# Mutating a helical minibinder against a TPR-repeat lipoprotein

The target was a PEP-CTERM system TPR-repeat lipoprotein from Alphaproteobacteria, possibly a single domain of it. Its site combined a helical face, bearing both charged and nonpolar side chains, with neighbouring loops.

Target sequence: MSYGALTLLFDHQFEKALDWAERARDVPNCQYWATAHAVVALANLGRDKDLAKMVHNLMVEEPKFSRSFAKKKLFYLKRDDQMELYLAGLAKAGIPA

Starting 85-residue minibinder: SKEEKKKLKKLKKKIKKLKKELKKFKKEGATMAEAKALLKAILQVMNALYNLPDPDGPEVQKALKEAKKLFKETVDLIIEIADNN

Backbone model:
């Protein structure tokens, strides 16, 4: 069973989730989702400097990104607590509604 | 439309206010909390601009460019605050 950044986020392993997400950002065709996962991880880690940089990267990669955008795209999440954790992290990072 | 132009004008006014606040923070210093609040406010303005009916219009794109510049400069401020404290 492979662990992705999302699995690690939902398991509250934020340092490992960040490491996974940063490695995923190096892949060609890298989606802004790896950046978004890193934002959630950094927000939970309270690493304000790194968080600000990653939020900048996210908005450059997907200017339309918002919490409502994320909620629509992640409607496949099986559990409400997973969605709430992710959106709370984005909110803490300052990502608009 | 008339409603769209009114909203854009209000957002442009907000951008000018945020620019002045950033300038003040750079000159006089700011707490991390103040810088993060400024970053959040800039993000809210950018989102509002993208949600306008014609966000690809030249006036909206010009406002977005200004807001993006403030965003980047505020990120730099946050980094500076973190490095000095």
């Amino acid at each position: 069973m492979s662990y992705g950044a999302l699995t690690l986020l939902f398991d509250h392993q934020f340092e490992k989730a960040l490491d996974w997400a940063e490695r995923a950002r190096d892949v060609p065709n890298c989606q802004y989702w790896a950046t978004a996962h890193a934002v959630v991880a950094l927000a939970n880690l309270g690493r304000d400097k790194d968080l600000a940089k990653m939020v900048h990267n996210l908005m450059v990669e997907e200017p339309k990104f918002s919490r409502s955008f994320a909620k629509k795209k992640l409607f496949y999440l099986k559990r409400d607590d997973q969605m709430e954790l992710y959106l709370a992290g984005l909110a803490k990072a300052g990502i608009p509604a | 439309s008339k409603e769209e132009k009114k909203k854009l004008k209000k957002l442009k006014k907000k951008i000018k206010k945020l620019k002045k606040e950033l300038k003040k923070f750079k000159k006089e210093g700011a707490t991390m909390a103040e810088a993060k609040a400024l970053l959040k406010a800039i993000l809210q303005v950018m989102n509002a601009l993208y949600n306008l009916p014609d966000p690809d219009g030249p006036e909206v794109q010009k406002a977005l460019k200004e807001a993006k510049k403030l965003f980047k400069e505020t990120v730099d401020l946050i980094i500076e605050i973190a490095d000095n404290n």

The target's helical face ran from D48 to M59, and its loops contributed residues including P63, G94 and P96. The binder met this surface with helices 2 and 3. All structures and binding outcomes here were predicted by computer, and none was measured.

## Position 43 in helix 2

The L43N mutant was predicted to bind worse than the starting design. Binder L43 had rested against target V55 and M59, and a polar amide was probably a poor partner for those nonpolar side chains. The mutant could not be placed reliably on the target, so this explanation, as in all such cases, was inferred from the earlier contacts.

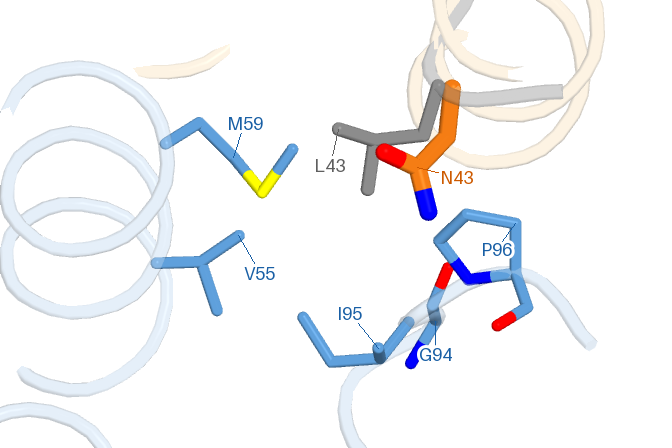
L43N overlaid on the earlier pose near target V55 and M59, with the old side chain gray, the new one orange and target residues blue. These views use one predicted model apiece and draw its polar contacts as dashes; the text counts only contacts that most of the models share.

## Position 79 and the target's lysines

For I79F, the predicted affinity declined. Binder I79 had lain against target K49 and K53, whose long side chains offer hydrocarbon surface beneath their charged tips. No dependable complex emerged, and the rigid ring may have been too bulky there.

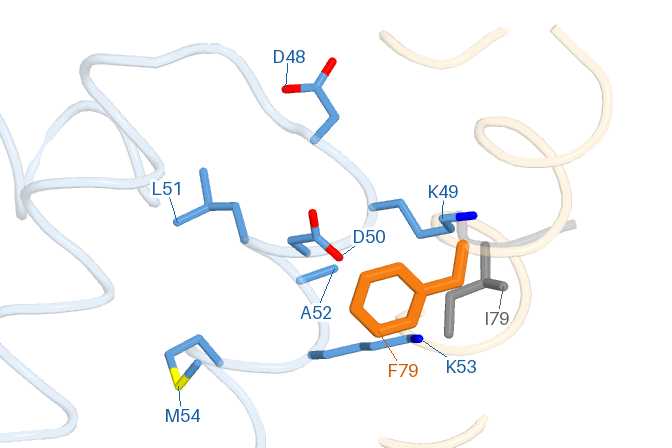
I79F overlaid on the earlier pose near target K49, A52 and K53.

The binder bearing I79T was expected to engage less tightly than the start, and its placement was uncertain. Threonine kept isoleucine's branching but was smaller and carried a hydroxyl, which probably suited the stems of the target's lysines less well.

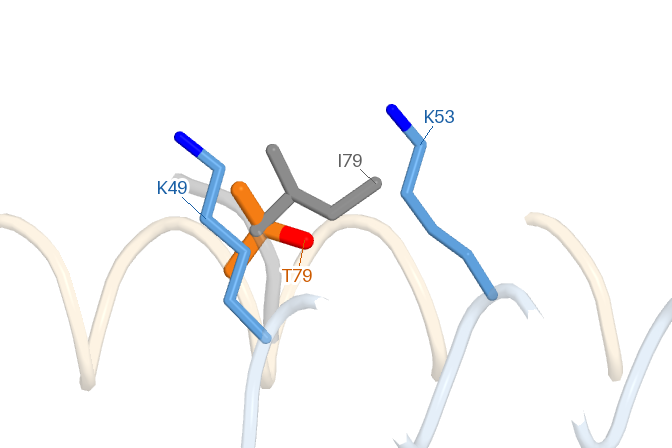
I79T beside target K49 and K53.

The I79W mutant was also predicted to bind worse, with no clear binding geometry. Like phenylalanine, tryptophan offered ample nonpolar surface, suggesting that size and shape mattered too beside target K49 and K53.

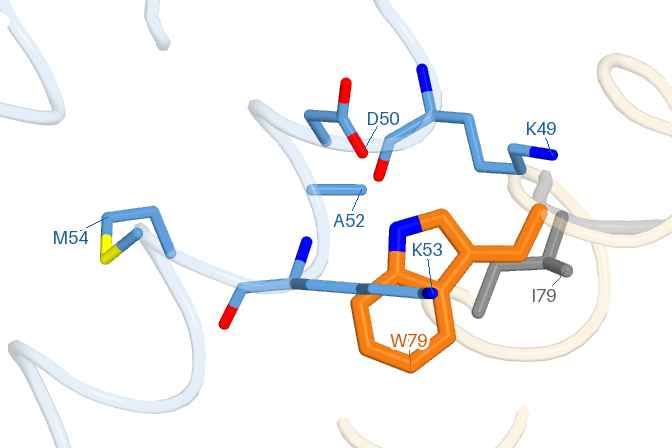
I79W superimposed on the earlier pose near target K49, A52 and K53.

## Across the binder's helices

For L43V+N47G+D83Q, the computed affinity fell, and the new contacts were unresolved. Valine shortened the side chain facing target V55 and M59, glycine removed the one touching target P96, and glutamine lacked the charge for a salt bridge to target K49. Any of these could have contributed.

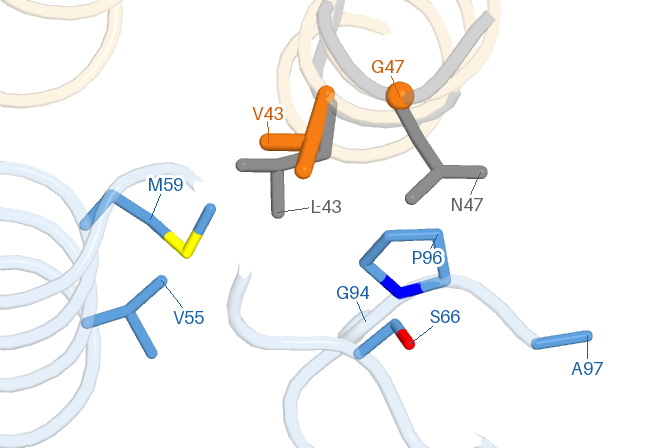
L43V and N47G overlaid on the earlier pose near target V55, M59 and P96.

The binder bearing K2S+L43F+I79V was predicted to engage more tightly than the start and became the best design so far. Binder F43 retained target V55 and M59 while reaching I95 and P96. Binder V79 still met target K49 and K53, and position 2 had no lasting contact before or after.

Elsewhere, binder Q44 gained contact with target P96 and binder M46 with target M59, although binder K40 now lay near the like-charged target R67. Broader packing plausibly explained the gain, but no mutation could be credited alone. All three were carried forward.

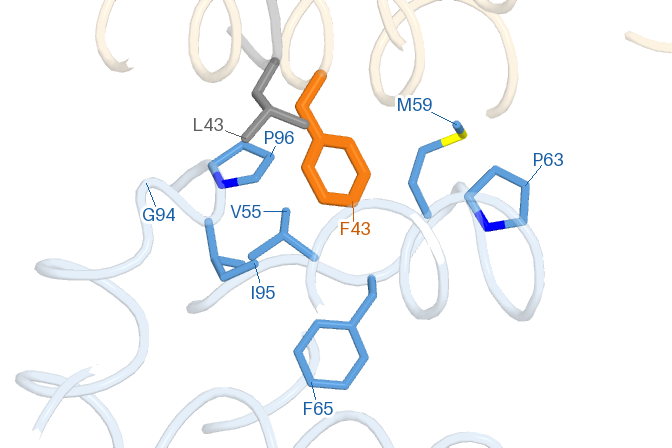
L43F among target V55, M59, I95 and P96.

The K40I+V79R+A82V mutant was predicted to bind far worse than the best design so far and gave no trustworthy pose. Although K40I removed the charge near target R67, V79R introduced one beside target K49 and K53, and A82V added bulk next to that same K49. Repulsion and crowding were both plausible.

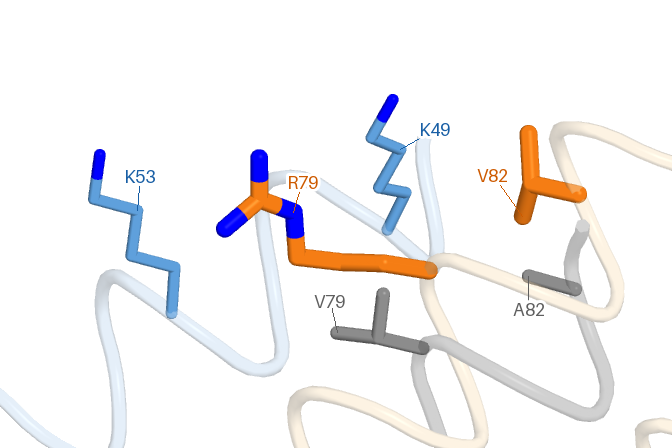
V79R and A82V beside target K49 and K53.

For K36E+F43E+M46L, the modelled affinity dropped sharply, leaving the complex ill defined. K36E reversed the charge that had paired with target D48, and F43E put a carboxylate where the ring had met a nonpolar patch. Both seemed costly, while M46L also altered a contact with target M59.

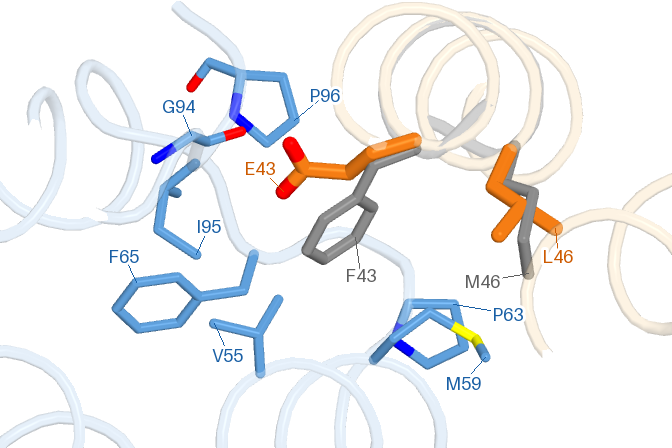
F43E and M46L overlaid on the earlier pose near target V55, M59, I95 and P96.

The binder bearing M32L+Y50F+D83S was expected to engage much less tightly than the best design so far. Binder M32 had touched target D48, binder Y50 had met target P63 and K64, and binder D83 had paired with target K49. Losing that salt bridge or the tyrosine hydroxyl may have mattered, but there was no reliable structure to check.

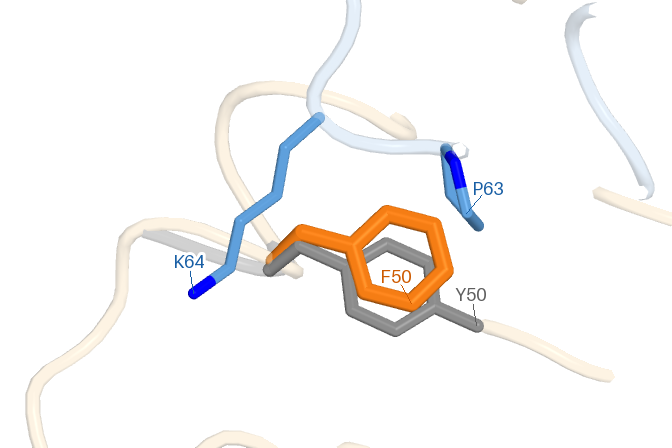
Y50F superimposed on the earlier pose beside target P63 and K64.

## Position 71 and the surrounding face

The N47F+F71I+V75D mutant was predicted to bind far worse, and its position on the target was unclear. Binder N47 had hydrogen-bonded to the backbone of target P63 and F65, which a phenylalanine side chain cannot do. F71I removed the ring lying on target V55, H56 and M59, while V75D risked burying a charge against target A52 and H56.

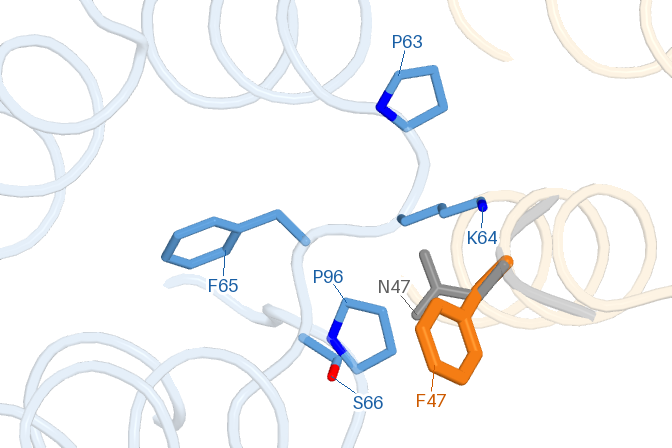
N47F overlaid on the earlier pose near target P63, K64, F65 and P96.

For L39A+F71V+I78F, the computed affinity declined steeply, with no credible pose. Binder L39 had only grazed target V55. Shrinking binder F71 probably left a gap over target V55, H56 and M59, while a ring at binder position 78 may have crowded target A52.

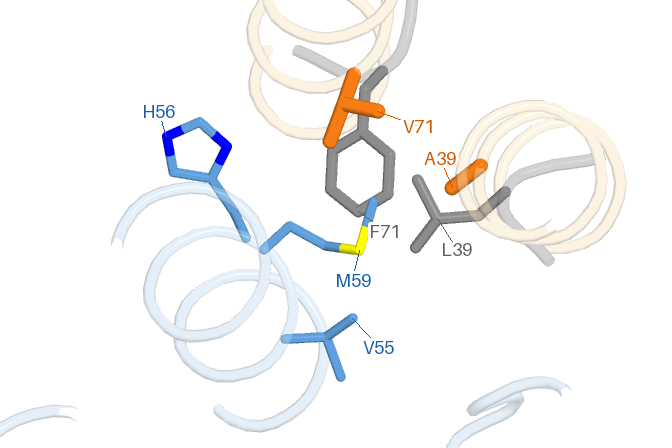
F71V and L39A near target V55, H56 and M59.

The binder bearing K40A+Y50M+F71V was predicted to engage less tightly than the best design so far. Its contacts could not be established, but it had lost the rings facing target P63 and H56, along with the lysine touching target G94. Reduced packing may have outweighed any relief of repulsion from target R67.

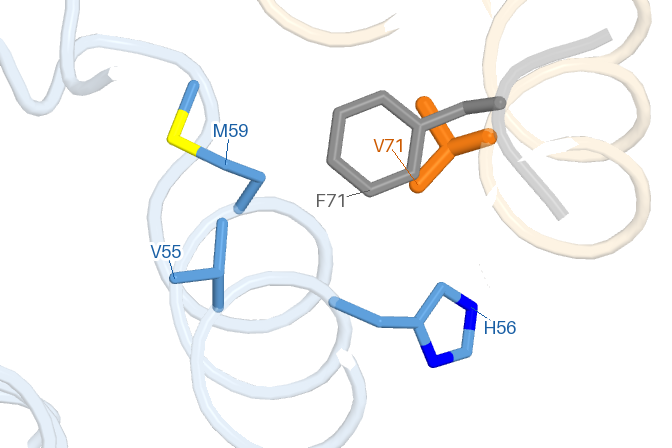
F71V beside target V55, H56 and M59.

## Positions 43 and 47 near the target's loops

The F43L+N47H+D54N mutant was predicted to bind far better and became the best design so far, with all three mutations kept. The restored binder L43 only brushed target V55, M59, G94 and P96. Binder H47 lay against target P96 without asparagine's backbone hydrogen bonds, and binder loop position 54 made no persistent contact in either form.

Binder K40 was no longer close to target R67, while binder Q44 and M46 lost their contacts. Histidine's ring may have suited the proline, and less repulsion may have helped, but the contacts did not explain so large a gain.

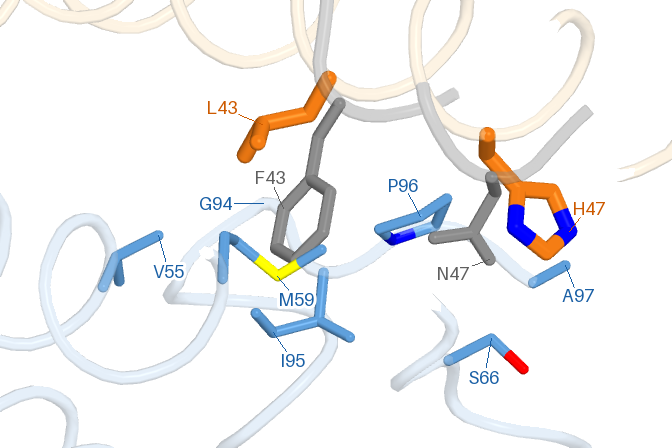
F43L and N47H near target V55, M59, G94 and P96.

For H47D+Y50F+V75E, the predicted affinity fell greatly, and no arrangement was convincing. Aspartate replaced the ring on target P96, and Y50F removed a hydroxyl near target P63. Binder V75 had nestled against target A52, K53 and H56, where a longer, charged side chain was probably hard to accommodate.

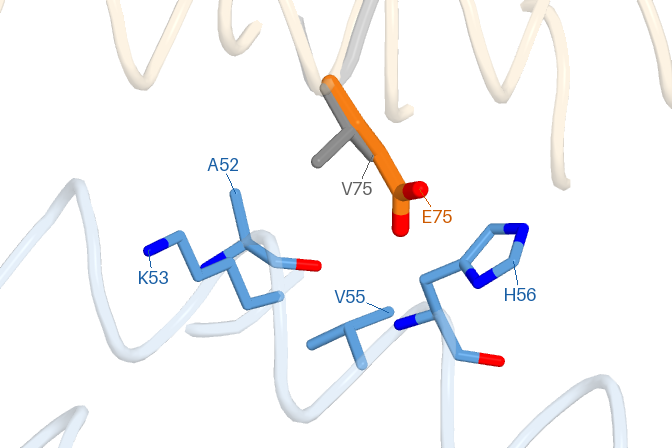
V75E overlaid on the earlier pose near target A52, K53 and H56.

The binder bearing L43T was expected to engage far less tightly than the best design so far and could not be positioned reliably. Although leucine's contacts with target V55 and M59 had been light, this single mutation showed that the position mattered. Threonine was perhaps too short and polar, or less favorable to the helix.

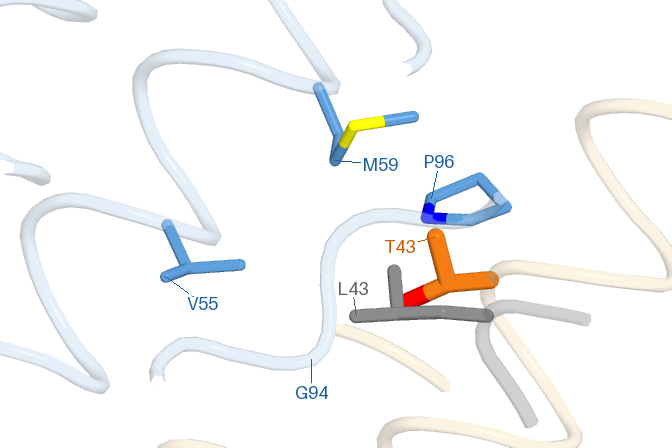
L43T near target V55, M59, G94 and P96.

## Helix 1 and position 47

The F25A mutant was predicted to bind better and was carried forward as the best design so far. Neither side chain at this helix 1 position touched the target consistently, so contacts offered no explanation. An indirect effect on the packing of the binder's helices was possible.

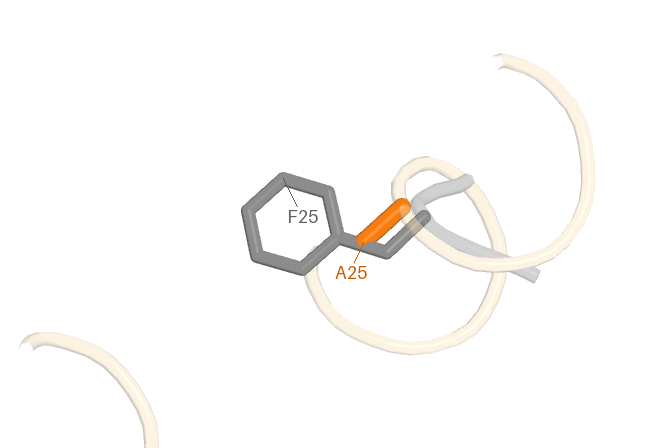
F25A, with no target residue close enough to be drawn.

For S2K+K14T+H47N, the computed affinity declined sharply. Binder positions 2 and 14 had no sustained target contact before or after. Binder N47 still met target P96, and binder L43 even gained firmer contact with target V55 and M59, leaving the loss unexplained. Together with the earlier gain involving N47H, this pointed toward histidine, although neither mutant isolated it.

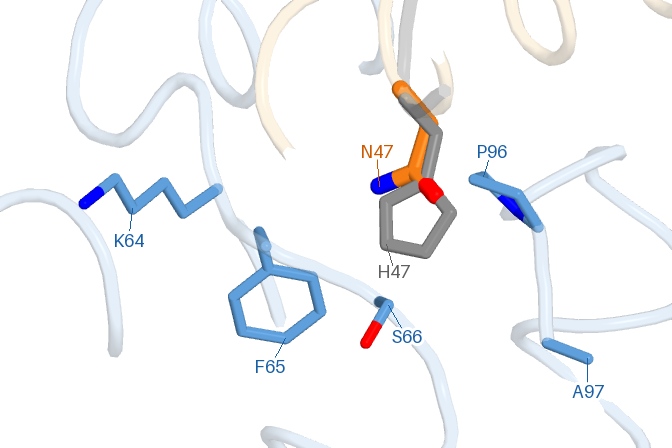
H47N near target K64, F65, S66 and P96.

## The whole interface

The best design overall carried K2S+F25A+N47H+D54N+I79V. It was predicted to bind far better than the start, with a confidently modelled interface.

Final sequence: SSEEKKKLKKLKKKIKKLKKELKKAKKEGATMAEAKALLKAILQVMHALYNLPNPDGPEVQKALKEAKKLFKETVDLIVEIADNN

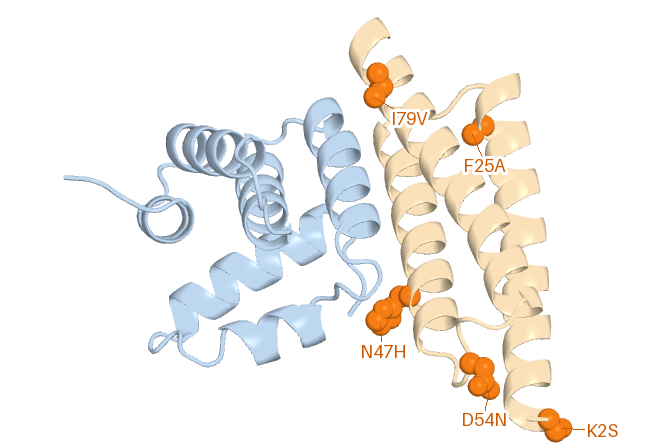
The final complex, with the target pale blue, the binder pale orange and side chains that differ from the start as orange spheres.

The predictions favored a nonpolar core on binder helix 3: aromatic F71 over target V55, H56 and M59, and aliphatic V75 and I78 against target A52. At one edge, binder K36 and D83 complemented the charges of target D48 and K49, respectively. At the loops, the rings of binder H47 and Y50 met target P96 and P63. These preferences came from combined mutations and remained tentative individually.

The evidence was most direct at binder positions 43 and 79. Position 43 favored a sizeable nonpolar residue such as leucine over asparagine or threonine, while position 79 accepted isoleucine or valine and disfavored aromatics and threonine. More broadly, the predictions favored preserving the salt bridges, keeping acidic residues off the nonpolar core and avoiding added positive charge beside the target's lysines.